The starting design was an 82-residue minibinder that rested its first two helices, and the loop after each, against a probable non-specific lipid-transfer protein from barley (Hordeum vulgare). All structures and effects on binding described here came from a structure prediction model, and none was measured at the bench.

Target sequence: ACEPAQLAVCASAILGGTKPSGECCGNLRAQQGCLCQYVKDPNYGHYVSSPHARDTLNLCGIPVPHC

Starting design: NSDEDLANFIRAQMISAFRRGYNLAEAFRSQMRALRKEGMVRAFEIKGDSDNELIAEFRTRSGQWYRLVQDKKTGEVIIRRL

Modelled complex:
């Protein structure tokens, strides 16, 4: 299920541009099917569409979704 | 800049917790523990937890304290620098 609370372990990567941890990548991989929901959510769209978020997905080996 | 981005991220998380019907104090603590592990938050404290509102504080990496007030009826979140 889509659980935005699990994005907190990615905060340094998404907000600060640091290298994502294994825990962050694991959580993003588990939520791969949720990414478009987050992109379209007014509360989260800014964060998950950002260059840092795209870089994080790339570094985790996760395809950036087409929404 | 980075404190503002962090505060806005925390706001989004707490609004999501409200919409999902989660216990807001527990949601705040869980988020703060993850953010502390990420090096984004140095310290945090629940200041008040009533039927009407959650009042909490967190200290960012810069050393600055912020106060979060969340209305438990509407879910609205206000964060201000102390």
């Amino acid at each position: 299920a889509c659980e935005p609370a699990q994005l907190a372990v990615c905060a340094s990567a998404i907000l600060g541009g640091t290298k994502p941890s294994g825990e962050c990548c694991g959580n993003l991989r588990a939520q791969q099917g949720c990414l478009c929901q987050y992109v379209k959510d007014p509360n989260y769209g800014h964060y998950v569409s950002s260059p840092h978020a795209r870089d994080t997905l790339n570094l985790c080996g996760i395809p950036v979704p087409h929404c | 800049n980075s404190d503002e981005d962090l505060a806005n991220f925390i706001r989004a998380q707490m609004i999501s917790a409200f919409r999902r019907g989660y216990n807001l104090a527990e949601a705040f603590r869980s988020q703060m523990r993850a953010l502390r592990k990420e090096g984004m938050v140095r310290a945090f404290e629940i200041k008040g937890d009533s039927d009407n509102e959650l009042i909490a504080e967190f200290r960012t990496r810069s050393g600055q304290w912020y106060r979060l007030v969340q209305d438990k009826k509407t879910g609205e979140v206000i964060i201000r620098r102390l």

Along the binder's first helix, Phe9 lay against the target's Leu7, Ala8, Leu15 and Tyr47, while Ala12 and Gln13 met the target's Tyr44. Farther on, the binder's Arg20 and Tyr22 engaged Glu3 near the target's amino terminus. Ala34 and Glu38 of the second helix, with Met40 in the following loop, covered a helical stretch of the target from Ala8 to Leu15. This was the initial working design, and each variant was built on and compared with the working design of the moment.

The first variant, A12K+Q13Y, greatly reduced predicted binding. In the first helix, Ala12 had nestled against the target's Asn43 and Tyr44, and Gln13 had hydrogen-bonded to Tyr44 and the backbone of Pro4. The model could not place the variant reliably, so its contacts were unknown. A long lysine and a bulky tyrosine may have crowded a closely fitted patch, although their effects could not be separated.

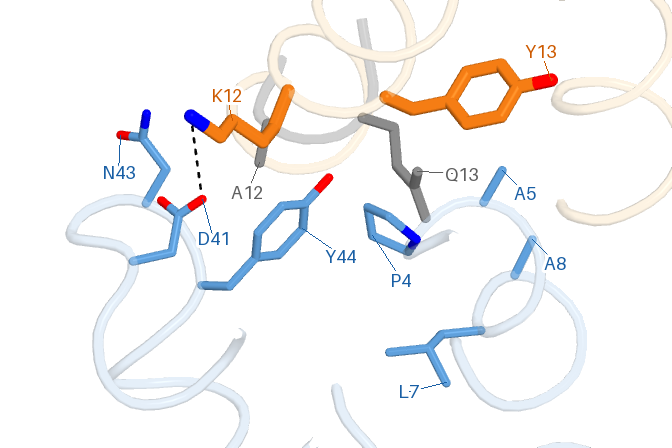
A12K+Q13Y near the target's Pro4, Asn43 and Tyr44, with old side chains in gray, new ones in orange and target residues in blue. Throughout, dashed lines are the polar contacts of just the one model drawn; the text follows the consensus of the predictions, so the two can differ.

Q13F+I15N was expected to be a much weaker binder. Phenylalanine has no polar group with which to replace the hydrogen bonds of Gln13, and asparagine offers less nonpolar surface than Ile15, which had leaned on the target's Asn43. No dependable complex emerged, but the shared loss of Gln13 in this variant and the previous one suggested that an aromatic ring was a poor substitute for its amide.

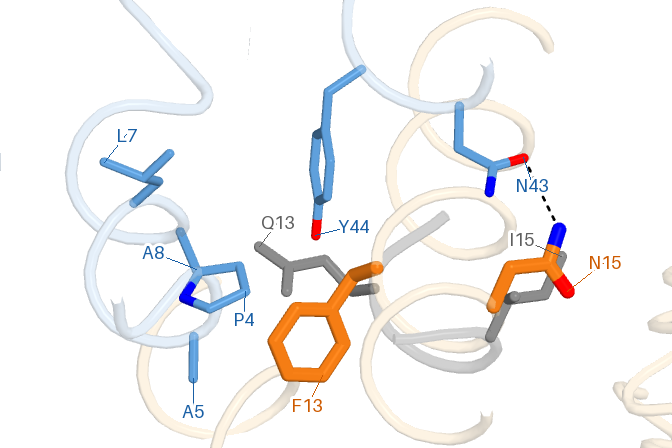
Q13F+I15N beside the target's Pro4, Asn43 and Tyr44.

With R20I+K37R, the model judged binding far less likely. Arg20, at the end of the first helix, had formed a salt bridge with the target's Glu3 and a hydrogen bond to the backbone of Cys2. Lys37, in the second helix, had paired with the target's Glu23. Isoleucine cannot make such polar contacts, whereas arginine keeps the charge of lysine in a larger group. Without a trustworthy pose, it remained unclear which change did the harm.

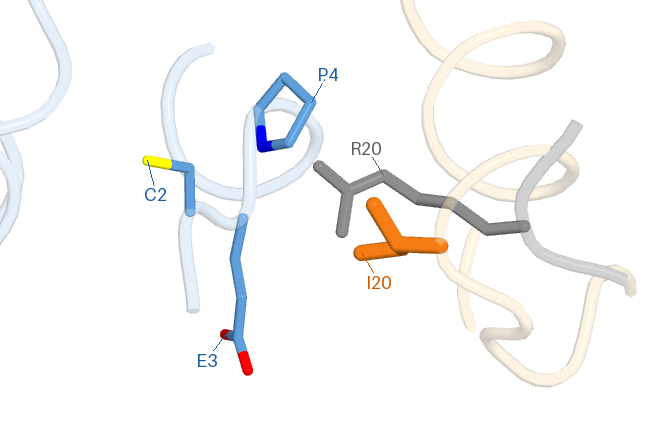
R20I next to the target's Cys2, Glu3 and Pro4.

F18V+A34V improved predicted binding and became the working design. Ala34 in the second helix had touched the target's Ala8, and valine reached Val9 as well, plausibly because its extra methyl groups covered more of this small nonpolar patch. Position 18 in the first helix had no lasting contact with the target before or after, and the binder's Ser16 lost its packing against Tyr44. The contacts pointed to Val34, though an indirect contribution from Val18 could not be excluded.

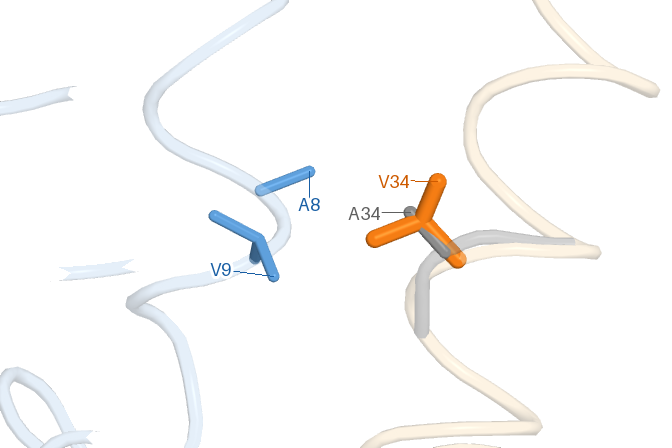
A34V with the target's Ala8 and Val9.

The pair L6N+R19S was expected to reduce affinity. Both positions lay in the first helix. Residue 6 only grazed the target's Leu15, whether leucine or asparagine, but Arg19 had made a salt bridge with the target's Asp41 that the short, neutral serine could not keep. Losing that charge pair was the likelier cause, and new packing between the binder's Arg20 and the target's Glu3 evidently did not make up for it.

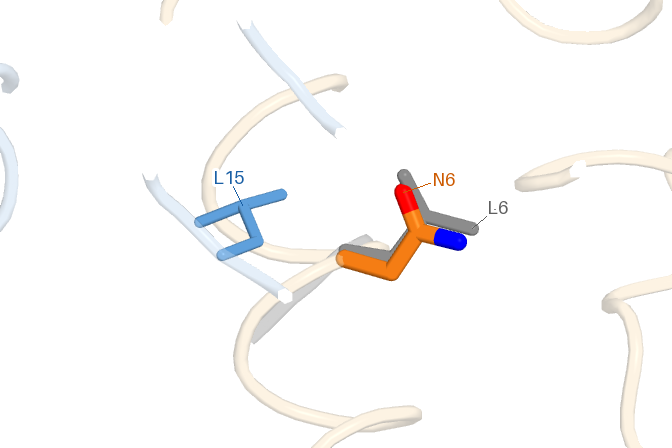
L6N alongside the target's Leu15.

Predicted binding was also reduced by I15V+R20A. Valine at position 15 brushed the target's Asn43 much as isoleucine had in the working design, while Ala20 gave up the arginine's hold on Cys2, Glu3 and Pro4. Nearby, the binder's Gln13 let go of the target's Tyr44, and Ser16 hydrogen-bonded to it instead. The cost may have come from the missing arginine contacts, from this rearrangement along the helix, or from both.

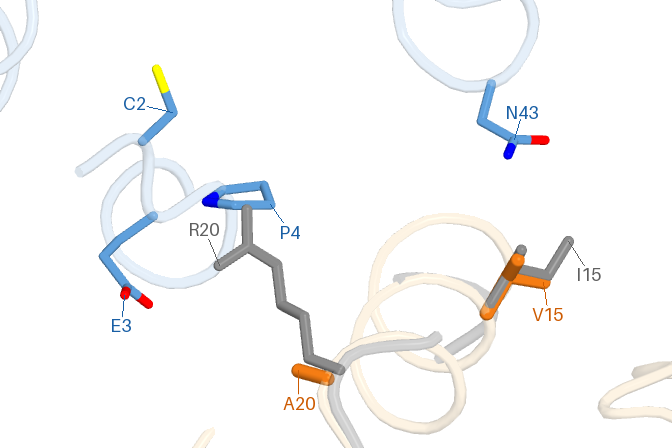
I15V+R20A with the target's Cys2, Glu3, Pro4 and Asn43.

F9N+M40T made the design much less likely to bind, by the model. Phe9 had occupied a largely hydrophobic surface formed by the target's Leu7, Ala8, Leu15 and Tyr47, and the loop residue Met40 had covered Ser12 and Leu15. The variant found no convincing placement. Both replacements were smaller and more polar, so they probably removed much of the nonpolar contact around the target's Leu15.

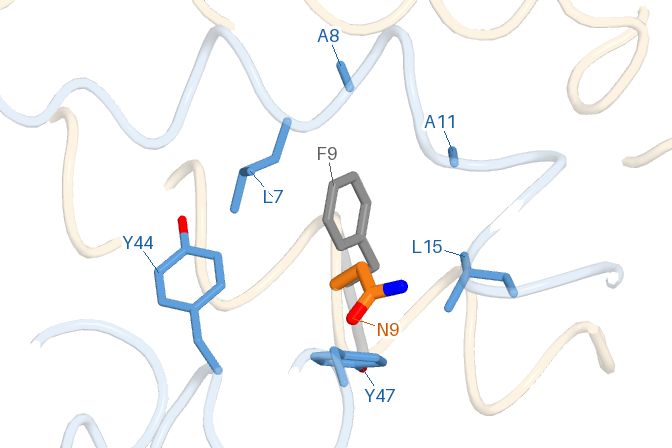
F9N, with the variant laid onto the earlier design's pose, among the target's Leu7, Ala8, Leu15 and Tyr47.

Q31L+E38Q was expected to enhance affinity, and both second-helix mutations were carried forward alongside F18V+A34V. Glu38 had rested on the target's Val9 and Ser12. Glutamine kept that packing and added hydrogen bonds to the backbone of Ala8, Ala11 and Ser12. Its amide can donate hydrogen bonds to carbonyl oxygens, which a charged carboxylate cannot, offering a plausible reason for the gain.

Leu31 may also have helped, since it lightly touched the target's Ala8 where Gln31 had made no lasting contact. The first helix gained packing too, with Phe9 against the target's Ala11, Ser16 against Pro4 and Arg20 against Glu3.

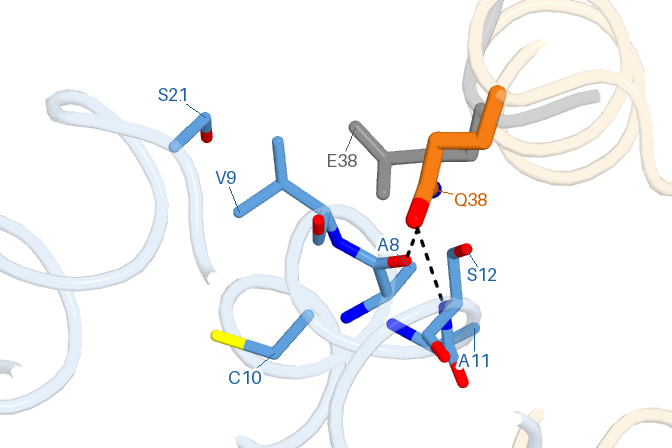
E38Q beside the target's Ala8, Val9, Ala11 and Ser12.

For F9Y+L35M, predicted binding was sharply reduced. Tyr9 retained the phenylalanine's packing on the target's Ala8, Ala11 and Leu15, lay against Tyr47, and formed a hydrogen bond to the backbone of Leu7. However, the backbone hydrogen bond with Tyr47 disappeared, as did contact between the binder's Met40 and the target's Ala11. Residue 35 in the second helix stayed at the fringe of the interface. The added hydroxyl may have been awkward to bury, but these modest shifts did not fully explain so large a loss.

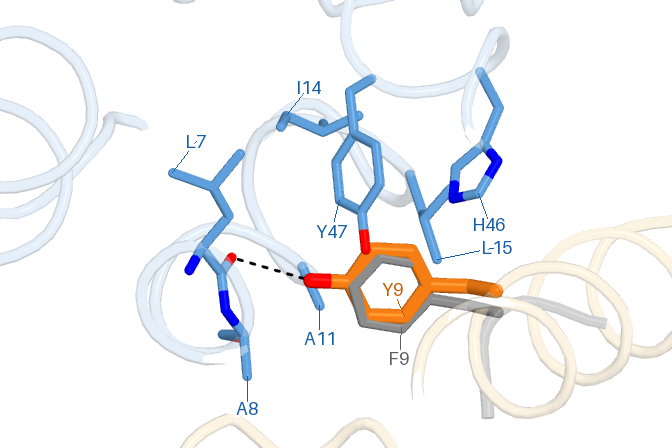
F9Y among the target's Leu7, Ala8, Ala11, Leu15 and Tyr47.

Y22R+I55V left predicted binding essentially unchanged, and the working design was kept. The loop residue Tyr22 had packed against and hydrogen-bonded to the target's Glu3. Arginine formed no salt bridge with that glutamate and merely skimmed Ala5, a reminder that nearby opposite charges need not pair. Position 55, in a binder strand, made no stable target contact in either form. The tyrosine's contacts therefore seemed dispensable in this setting.

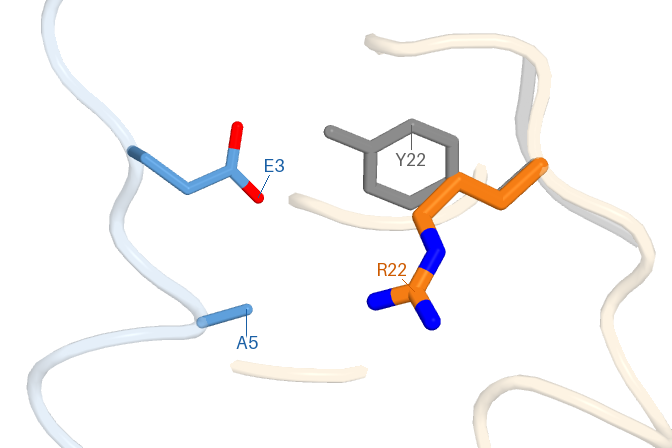
Y22R near the target's Glu3 and Ala5.

The model expected N8W+F9I to be a far weaker binder. Asn8 in the first helix had only grazed the target's Tyr47, and tryptophan settled against His46. Ile9 touched the target's Leu15 and Tyr47 but no longer reached Ala8 or Ala11, suggesting that a branched aliphatic group could not span the patch as the ring had. Elsewhere, the binder's Asp5 and Gln13 gained contacts while Ser16, Tyr22 and Met40 each lost packing, consistent with a shift in how the binder sat.

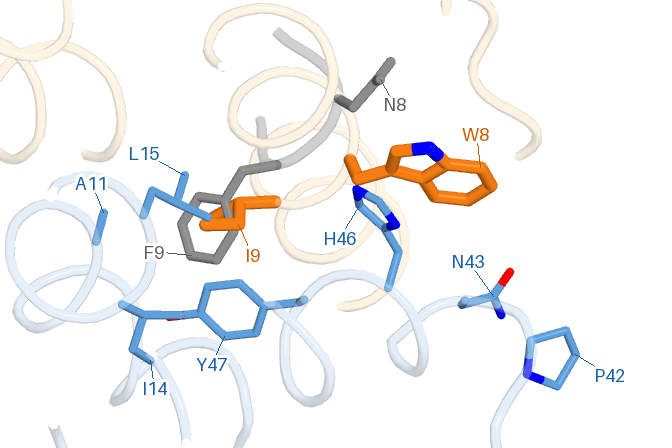
N8W+F9I with the target's Ala11, Leu15, His46 and Tyr47.

F9W+M40Y strongly reduced predicted binding. Phe9 and Met40 had both pressed on the target's Ala11 and Leu15, so these mutations added bulk to the same area from the helix and the loop. Crowding was a reasonable explanation, though the model gave no reliable arrangement in which to check it. Enlarging this pair, like shrinking it earlier, was poorly tolerated.

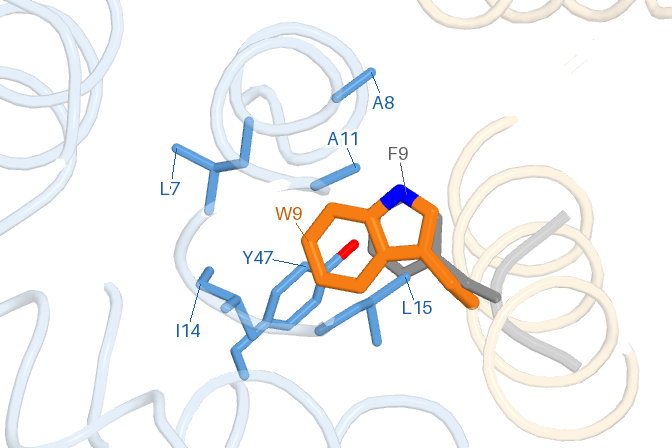
F9W among the target's Ala8, Ala11, Leu15 and Tyr47.

Next came L31V+Q38F, which was far less likely to bind according to the model. Leu31 had made only glancing contact with the target's Ala8, whereas Gln38 had hydrogen-bonded to the backbone of Ala8, Ala11 and Ser12. A phenyl ring cannot supply those bonds and needs more room. That made position 38 the stronger suspect, although the variant could not be positioned with confidence.

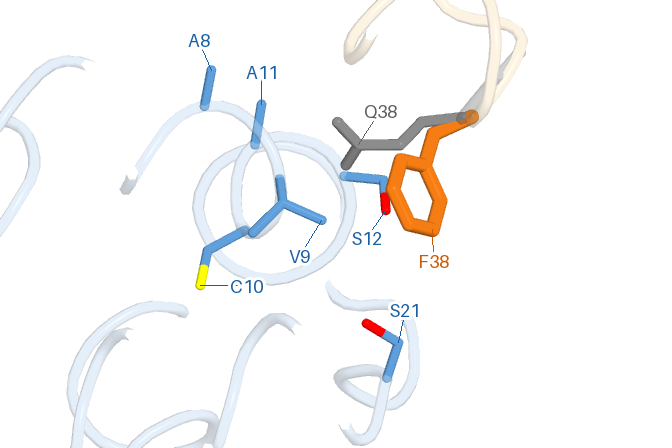
Q38F by the target's Ala8, Val9, Ala11 and Ser12.

L6E+Q38I was expected to reduce affinity substantially. Ile38 still touched the target's Val9 but lost the glutamine's hydrogen bonds and its packing on Ser12, and Glu6 lost the leucine's faint contact with Leu15. The binder's Ala12 also came away from the target's Asn43, and Met40 from Leu15. Nonpolar contact at position 38 appeared to be no substitute for the amide, though the new charge at position 6 may have contributed.

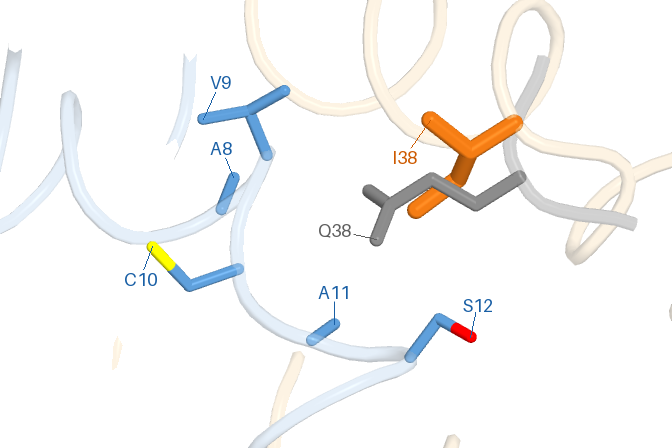
Q38I facing the target's stretch from Ala8 to Ser12.

Under Q13I+Q38L, predicted binding was greatly reduced. Gln13 had hydrogen-bonded to the backbone of the target's Pro4 and rested on Tyr44, while isoleucine simply packed against Pro4 and Ala5. Leu38 kept only the contact with the target's Val9. Both new side chains still met the target, yet neither could hydrogen-bond to its backbone, which suggested that these sites rewarded well-placed polar groups over added hydrophobicity.

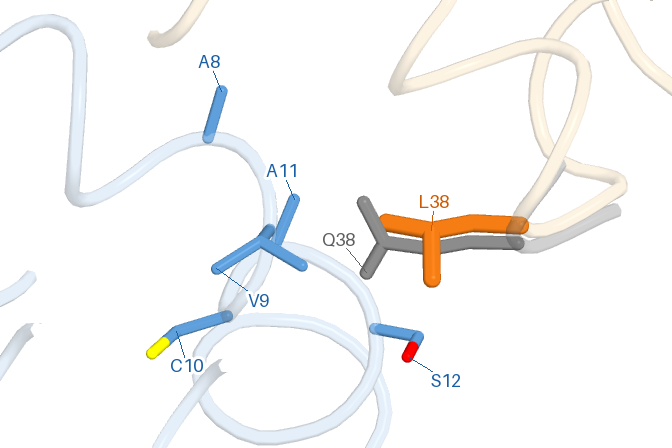
Q38L with the target's Ala8, Val9, Ala11 and Ser12.

N8Y+R20A was predicted to bind about as well as the working design and was not adopted. Ala20 again lacked the arginine's contacts with the target's Cys2 and Glu3, while Tyr8 packed against Tyr47, which asparagine had scarcely reached. The new aromatic contact may have offset the loss. Alternatively, Arg20 may have mattered less here than the earlier variants implied, since it was never changed alone.

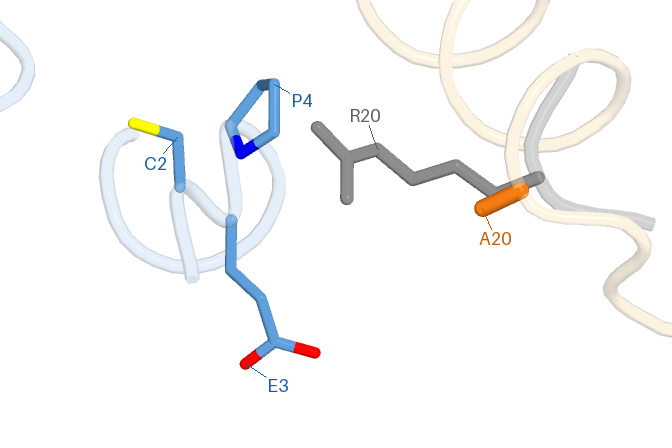
R20A near the target's Cys2, Glu3 and Pro4.

F9M+Q38A was expected to be a much weaker binder. Flexible methionine replaced the flat ring that had covered the target's Ala8, Ala11 and Leu15, and alanine removed the amide that had bonded to the backbone of the same stretch. No credible pose resulted, perhaps because both binder helices lost their footing together.

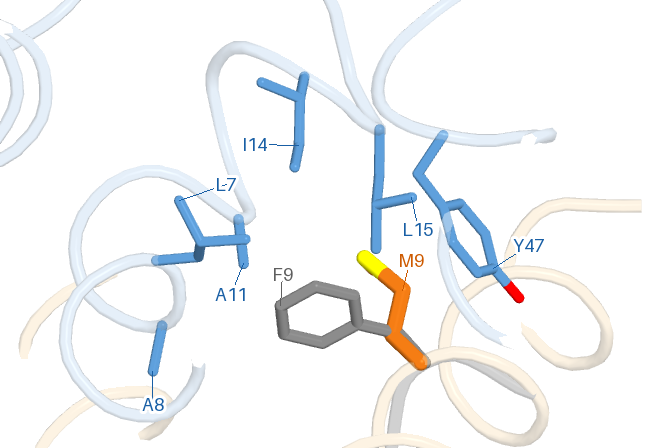
F9M, with the variant superimposed on the earlier design's pose, among the target's Ala8, Ala11, Leu15 and Tyr47.

The best design overall carried F18V+Q31L+A34V+E38Q. Its predicted binding was greatly improved over the start, and its interface was modelled with confidence.

Final design: NSDEDLANFIRAQMISAVRRGYNLAEAFRSLMRVLRKQGMVRAFEIKGDSDNELIAEFRTRSGQWYRLVQDKKTGEVIIRRL

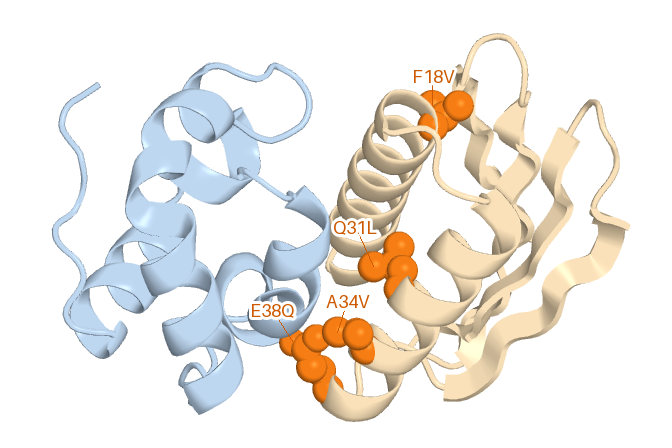
The whole final complex, with the target in pale blue, the binder in pale orange and side chains that differ from the start as orange spheres.

The predictions favored a binder that covered the target's nonpolar surface at Ala8, Val9, Ala11 and Leu15 while hydrogen-bonding to the nearby backbone. On the binder, that meant phenylalanine at position 9, a compact hydrophobic residue such as valine at 34, methionine at 40, and glutamine at both 13 and 38. They also favored a small residue at 12, facing the target's Asn43 and Tyr44, and arginine at 19, opposite Asp41. Support for the binder's Arg20 was mixed, and Tyr22 appeared replaceable. Because mutations always came in pairs, each preference remained an inference. The changes most consistently disfavored were replacing Phe9, even with another aromatic residue, and exchanging Gln13 or Gln38 for an aromatic or aliphatic side chain.